Swaps in a minibinder against NosL

The target is the nitrous oxide reductase accessory protein NosL, from Burkholderiales.

Target sequence: MRPLRRRLLWTALGLGGGTAALGASLVSVLAPPLQRRDGLRADGRESPAPGNADAPGPGTEICIVAPPEPWDAASGIARDAPRTPSARSRCPVCGMFVARHPRWAAQVLHRDGQAQFFDSPLHLLLFLQAPARWRPGWQAADLPGRWLADHEDGHWVPLAQAHLVEGSRTPGPMRTPDLPAFADARRAGRHAAQEGGQVRPARALLQALPPALQALGPHRH

Starting binder: QEEEEEEDEEEREIRRFLRMFRRMLQRMMDYLRRRFIEGGGGEDSEYIIEMMDFIEDLLDEVYELLQ

In silico complex, binder last:
Amino acid sequence: MRPLRRRLLWTALGLGGGTAALGASLVSVLAPPLQRRDGLRADGRESPAPGNADAPGPGTEICIVAPPEPWDAASGIARDAPRTPSARSRCPVCGMFVARHPRWAAQVLHRDGQAQFFDSPLHLLLFLQAPARWRPGWQAADLPGRWLADHEDGHWVPLAQAHLVEGSRTPGPMRTPDLPAFADARRAGRHAAQEGGQVRPARALLQALPPALQALGPHRH
Amino acid sequence: QEEEEEEDEEEREIRRFLRMFRRMLQRMMDYLRRRFIEGGGGEDSEYIIEMMDFIEDLLDEVYELLQ
């Protein structure tokens, strides 16, 4: 398999034209922002409603990107039990597919039976600070189900019992600092001994997110 | 022995290129992620997500190849 793997690596490198096409495509997407597409307003006010003039209100735009998922009574899973995200479930905070990194997954269960999935513990905590930012009408009090995947084995841990490692060298799904979650302090402590960081109860970080992690979320509410 | 050394040198060159490519993809992803997060599901979100999905697929392949 070594020679075949090297042939695959050479094939990837030999796609220099594909790399240039990718670069050109990304420049096309990036170049308009450099030209200040939104225009300069004399009063300096940004339109608070996001972009699509024909879109419904702000909450429905977020629903289109990462819609909440209704409880399926036929699933055999209790309404208040943690669910498995589908291959199409997206994080409302970052837009990425949740199923790509199941040991980083998180979820909230609304008392009305809807679920929202996240691709990292950090994004769950950011969401819980102000759920209405992503889901108008949602308040933290309406979200009794709160679950984090244990980073070692992927089983669902209630947020109230979870331990997070702040300052771990293990990058999150977006390859940035995040908060690996564990069912107990011993698991979290082993991770911290290997990858660095400090074990923190998840509820403590929900109440007081360190500024460096806060900065990875939206800058203004 | 000489053939094995040549293969090892070639593999090191490919790995250096893959690490450089990974850094470039990460910077592009960082930019797109910030646009998505700041936009809060706004007008550009759908094609930002399509670009992020494509780059994420490339990053997954590059990470796998560097294992």

All structures and effects on binding here are computational predictions, not measurements.

Applied to the starting binder, R33→M with G39→S is predicted to be detrimental to binding. The swaps remove a positive charge from the first helix and a flexible glycine from the loop after it. Neither version docks convincingly, so contacts can't explain the drop, and the start remains the running best.

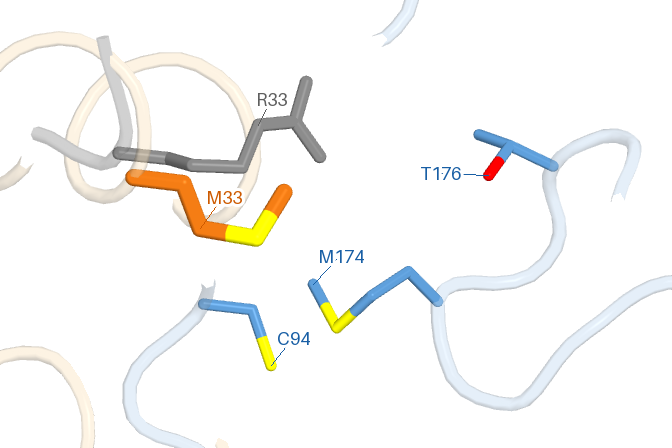
R33→M near target C94, M174 and T176, with the old side chain gray, the new one orange and target residues blue. Each close-up shows one of several predicted models, with close polar atoms joined by dashes; only those that persist from model to model count as bonds in the text.

I14→K and F36→L, when placed in the running best, shift predicted binding unfavorably. The first helix trades a hydrocarbon side chain for a charge and loses an aromatic ring. Either could matter, but the binder's placement is too uncertain to say.

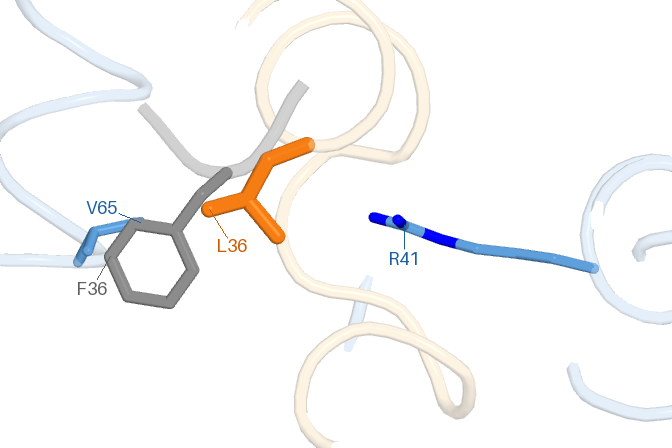
F36→L with target R41 and V65, the old binder overlaid on the new pose.

Next is E7→R with E38→P. This mutant is expected to bind more weakly than the running best. Proline lacks a backbone NH and could disturb the end of the first helix, though that is an inference, and the charge reversal at 7 may contribute.

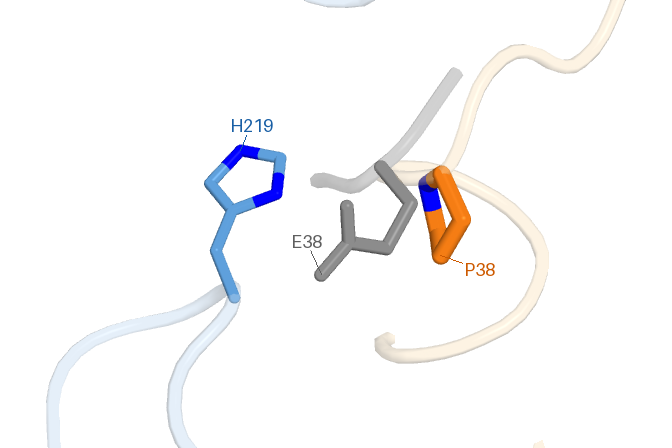
E38→P beside target H219, the old binder overlaid on the new pose.

In the same binder, L18→R with I37→V is predicted to hurt binding. Both swaps reduce the first helix's hydrophobic surface, one by adding a charge and the other by removing a carbon. No dependable pose ties either to the target.

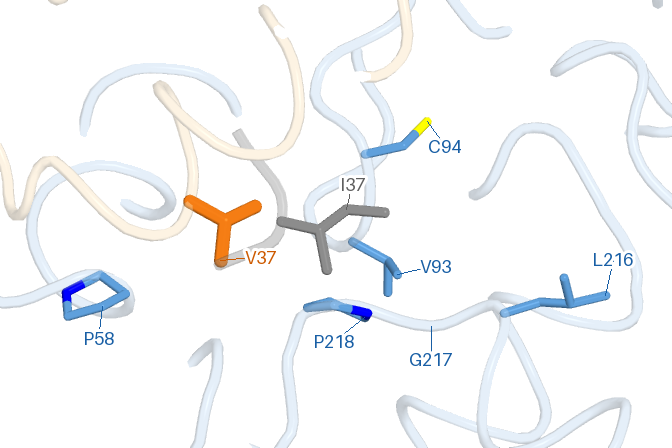
I37→V among target V93, C94, G217 and P218.

Putting M52→F and L65→G into the running best moves modelled binding the wrong way. In the second helix, a flexible side chain becomes a rigid ring, and a good helix former becomes a poor one. The end of the helix might fray, but the docking remains unresolved.

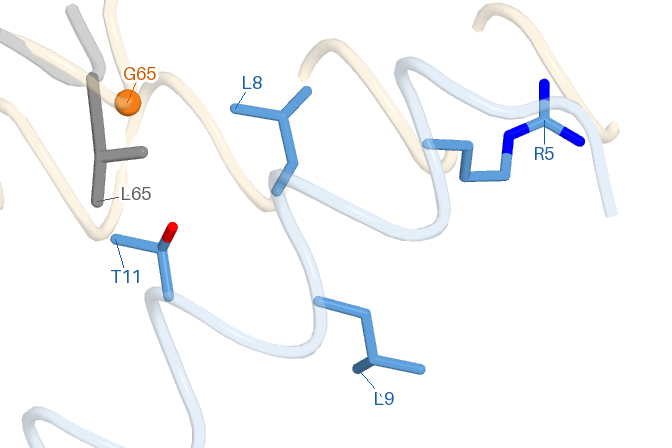
L65→G near target R5, L8 and L9.

The mutant with E7→D, E38→H and Y47→M is expected to bind about as strongly as the running best. It shortens one acid, replaces another with imidazole and gives up a ring in the second helix. A tie between two poorly docked binders says little about these positions, and nothing is kept.

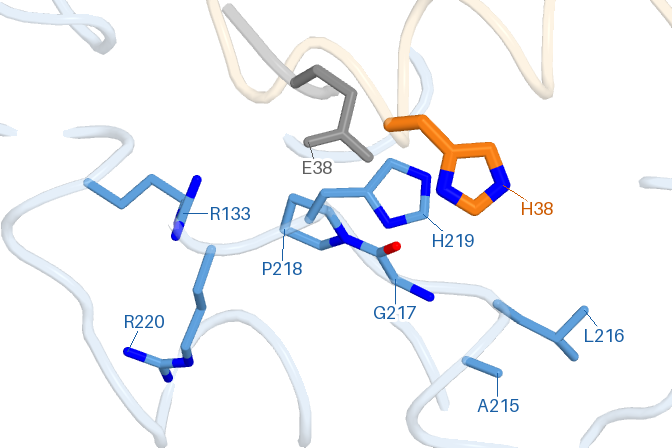
E38→H with target R133, H219 and R220.

Applied together, D44→K and L58→I are predicted to be roughly neutral for binding. Reversing a charge early in the second helix and moving a side-chain branch farther along it still yields no clear binding mode, so the start stays.

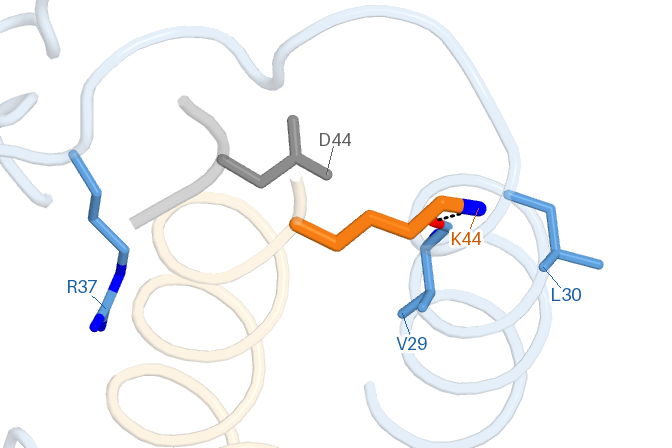
D44→K near target V29, L30 and R37.

D30→K, R33→M and F36→Y, added to the running best, lower its predicted binding. They rearrange the first helix's charges and put a hydroxyl on its ring at 36. M33 has now appeared in two weaker mutants, but never alone or in a trustworthy pose.

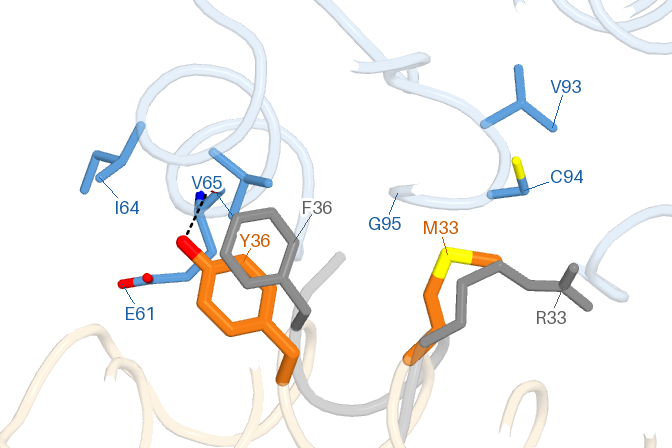
F36→Y and R33→M with target V65, V93 and C94, the old binder overlaid on the new pose.

With F36→Q and L59→K, the binder is computed to bind more weakly than the running best. Each helix exchanges a hydrophobic residue for a polar one. That could cost packing within the binder or against the target, and the uncertain model can't distinguish the two.

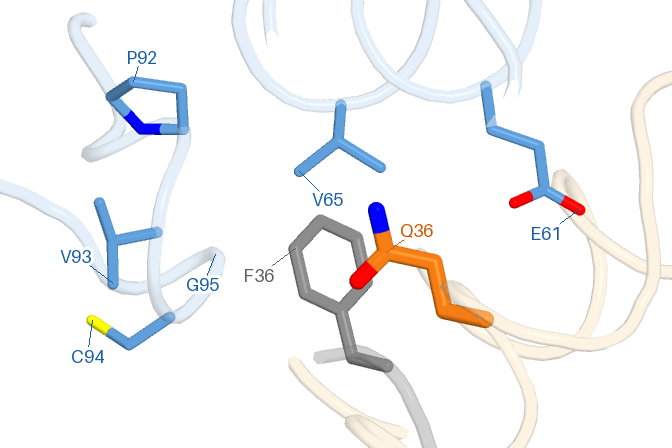
F36→Q near target V65, V93, C94 and G95.

The combination of Y31→W, D53→G and F54→M is predicted to be detrimental. The first helix gets a larger ring, while the second loses an acid and a ring side by side. A mid-helix glycine is a plausible liability, though there are no reliable contacts to check.

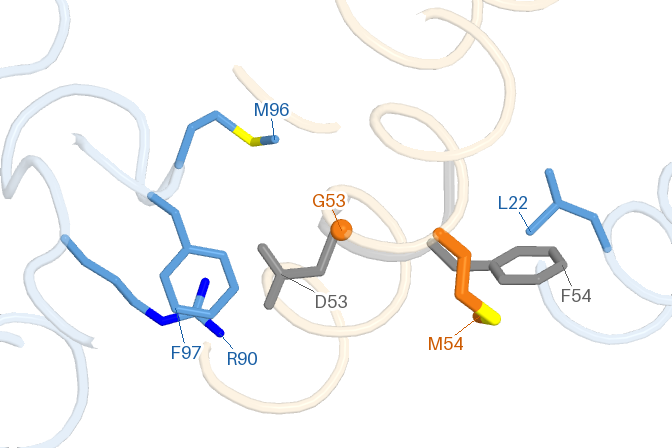
D53→G and F54→M with target L22, R90, M96 and F97.

F36→A, G39→M and L66→Q, placed in the running best, shift computed binding unfavorably. Each helix loses hydrophobic bulk and the loop loses some freedom, again without a settled pose. Leucine, tyrosine, glutamine and alanine at 36 have all appeared in weaker mutants, which suggests phenylalanine is useful, although other swaps always came along.

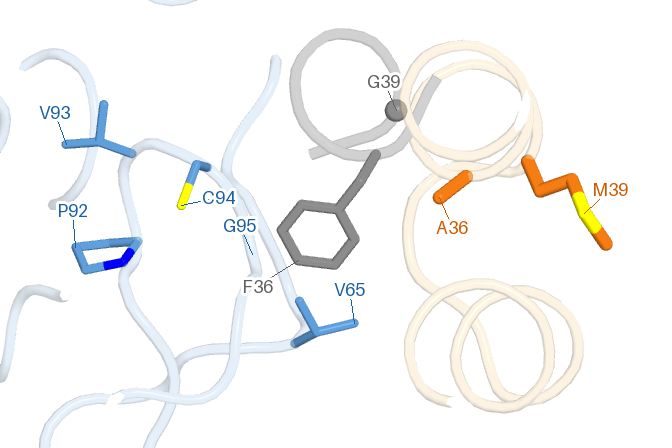
F36→A and G39→M near target V65, V93 and G95.

Next, D53→M with D60→Y gives a mutant expected to bind less well than the running best. The second helix loses two negative charges, which may be a poor fit for an arginine-rich target. That reading rests on chemistry, since the docking is still doubtful.

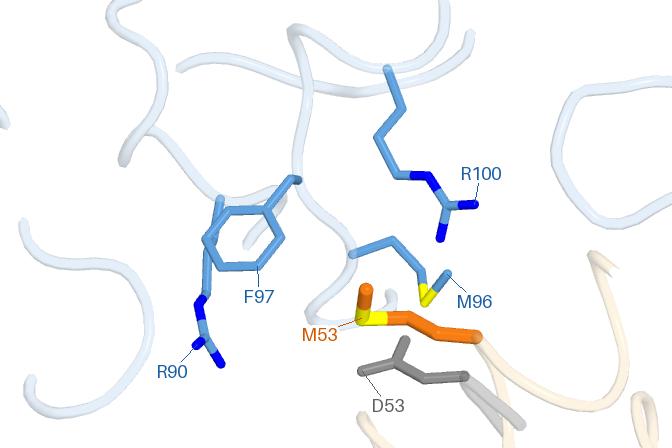
D53→M among target R90, M96, F97 and R100.

Applied to this binder, L32→I, F54→M and L65→I are predicted to weaken binding. All three positions stay hydrophobic, so shape may matter, or isoleucine's lower helix propensity. No credible interface emerges to settle it.

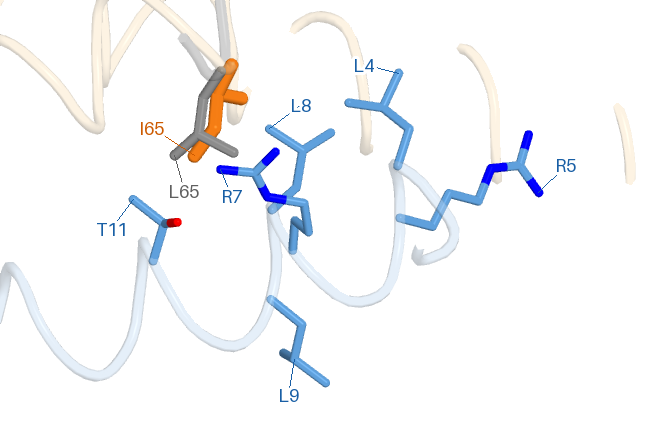
L65→I near target R5, L8 and L9.

E11→D and I49→A, when placed in the running best, produce a large favorable shift in predicted binding, and both are kept. The binder now has a defined pose. Its D11, in the first helix, makes no lasting contact, while A49 in the second just grazes target V65, R90 and G95. My inference is that a methyl group lets the helix approach the target's loop around G95 where isoleucine would crowd it, but neither swap was tested alone.

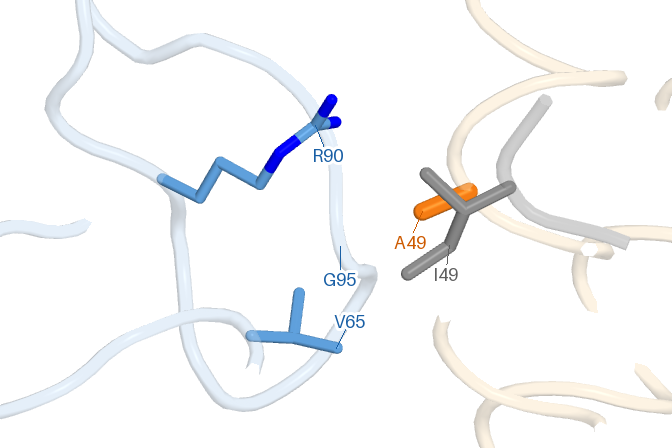
I49→A with target V65, R90 and G95.

The mutant with E10→Y, R34→W and G41→R is expected to bind about as strongly as the new running best. Binder position 10 has no stable contact either way. At 34, tryptophan gives up arginine's hydrogen bonds to the backbone of target A215 and G217. In the binder's loop, G41 only brushed target P58, E61 and I62, whereas arginine hydrogen bonds to the backbone of target R133. The pose also moves, and binder F54 comes to rest on target L22. Gains and losses may cancel, and these swaps are dropped.

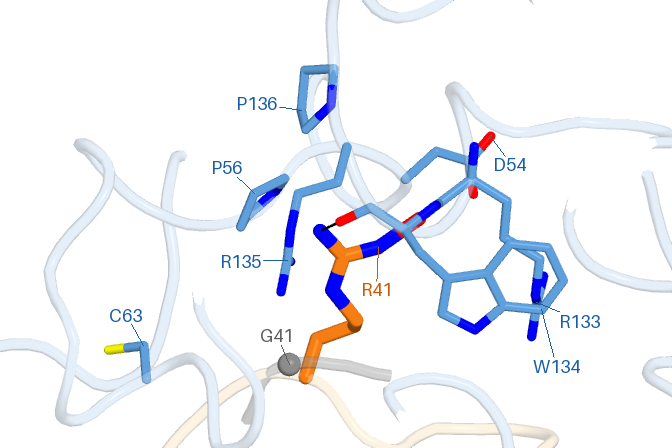
G41→R with target R133, W134 and R135, the old binder overlaid on the new pose.

In the running best, E38→D with E56→L is predicted to be beneficial, and both carry forward. At the end of the first helix, D38 keeps the hydrogen bond to the backbone of target H219, loses the packing on that residue and adds a backbone hydrogen bond to target R133. In the second helix, L56 still packs on target M96 and R100. It gives up glutamate's hydrogen bond to target H101 and salt bridge to R175, but its backbone now bonds to R100.

Elsewhere, binder R33 gains packing and a hydrogen bond with target L216, binder R34 settles against target H219, and binder L59 loses its packing on target R175. Leucine may suit the greasy surface of M96 better than a charge does, though the gain could also come from the changes around 38.

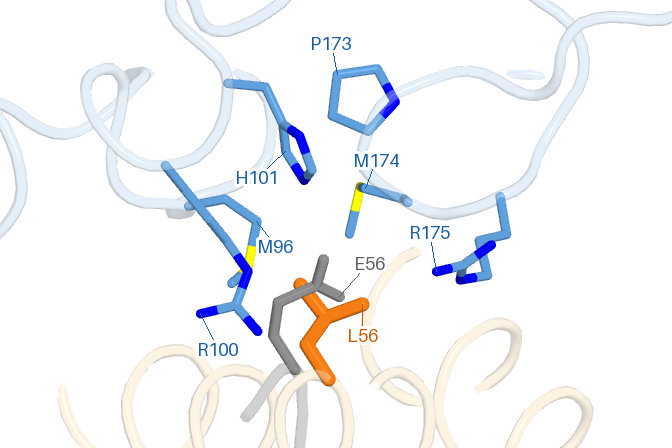
E56→L with target M96, R100, H101 and R175.

G41→I and E43→Y, placed in the running best, leave predicted binding about where it was. Isoleucine in the loop loses glycine's faint contact with target E61 and I62. At the start of the second helix, tyrosine gives up glutamate's packing and salt bridge with target R41 and only skims target E61. That bridge seems to contribute little, and neither swap is kept.

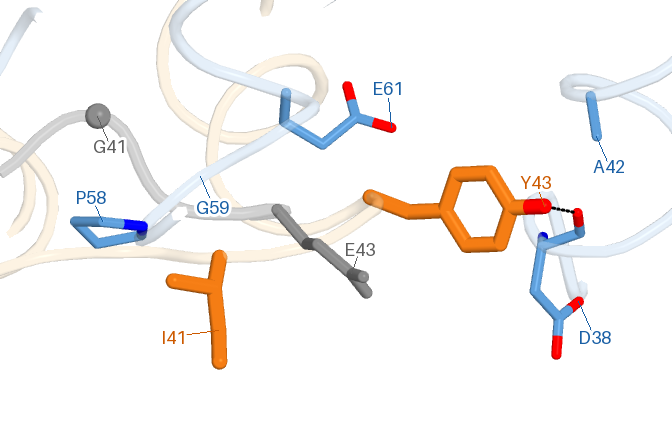
E43→Y and G41→I near target P58, G59 and E61, the old binder overlaid on the new pose.

With M29→L, R33→Y and G40→P, the binder is expected to bind more strongly than the running best, and all three stay. In the first helix, L29 packs on target M174, which methionine hardly reached. Y33 loses arginine's hydrogen bond to target H123, but keeps the packing on M174 and L216 and the bond to L216's backbone, and adds packing on C94. Tyrosine plausibly fits because it offers both a ring for this hydrophobic patch and a hydrogen-bond donor. P40, like the glycine before it, makes only glancing contact and may stiffen the loop. The pose shifts too, so no single swap gets the credit.

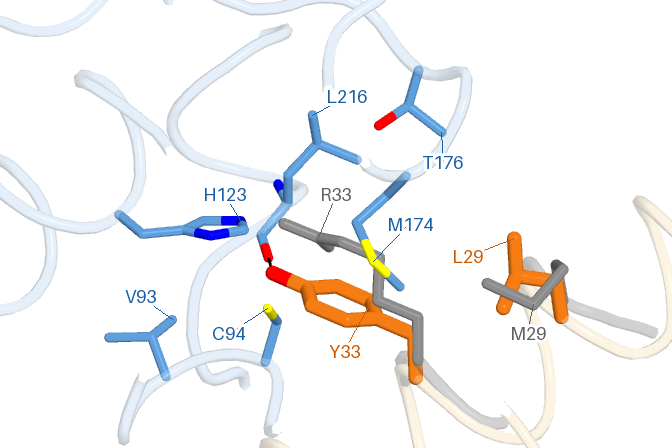
R33→Y and M29→L with target C94, H123, M174 and L216.

That mutant is the best overall, with a confidently modelled interface and far better predicted binding than the start.

Final binder: QEEEEEEDEEDREIRRFLRMFRRMLQRMLDYLYRRFIDGPGGEDSEYIAEMMDFILDLLDEVYELLQ

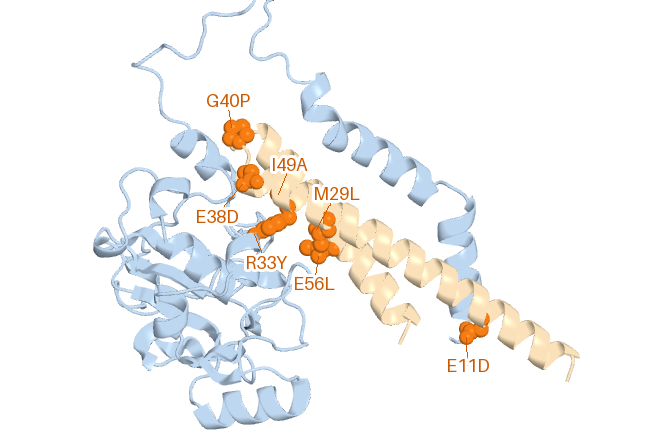
The whole final complex, with the target pale blue, the binder pale orange and side chains that differ from the start as orange spheres.

The predictions favor a hydrophobic center around the target's V93 to M96 loop and neighboring M174 and L216. Binder L29, Y33, F36 and I37 supply aliphatic and aromatic packing from the first helix. From the second, a small A49 lies against target G95, and M52 and L56 cover M96. Further nonpolar contacts come from binder I14, L18, M28, Y31, Y47, M51 and F54, which meet the target's helical residues between L9 and L30.

Around that center, the models favor acids at binder 53, 57 and 60, facing target R90, R100 and R175. They also favor hydrogen-bonding side chains at binder 34 and 38, against the target's A215 to H219 stretch. Extra bulk at 41 brought no predicted gain.

What to avoid is less certain, because swaps came in groups and the weaker mutants had no reliable pose. The predictions lean against a bulky residue at 49, replacing F36, removing the acids at 53 and 60, and putting glycine or charges in place of the helices' hydrophobic contact residues.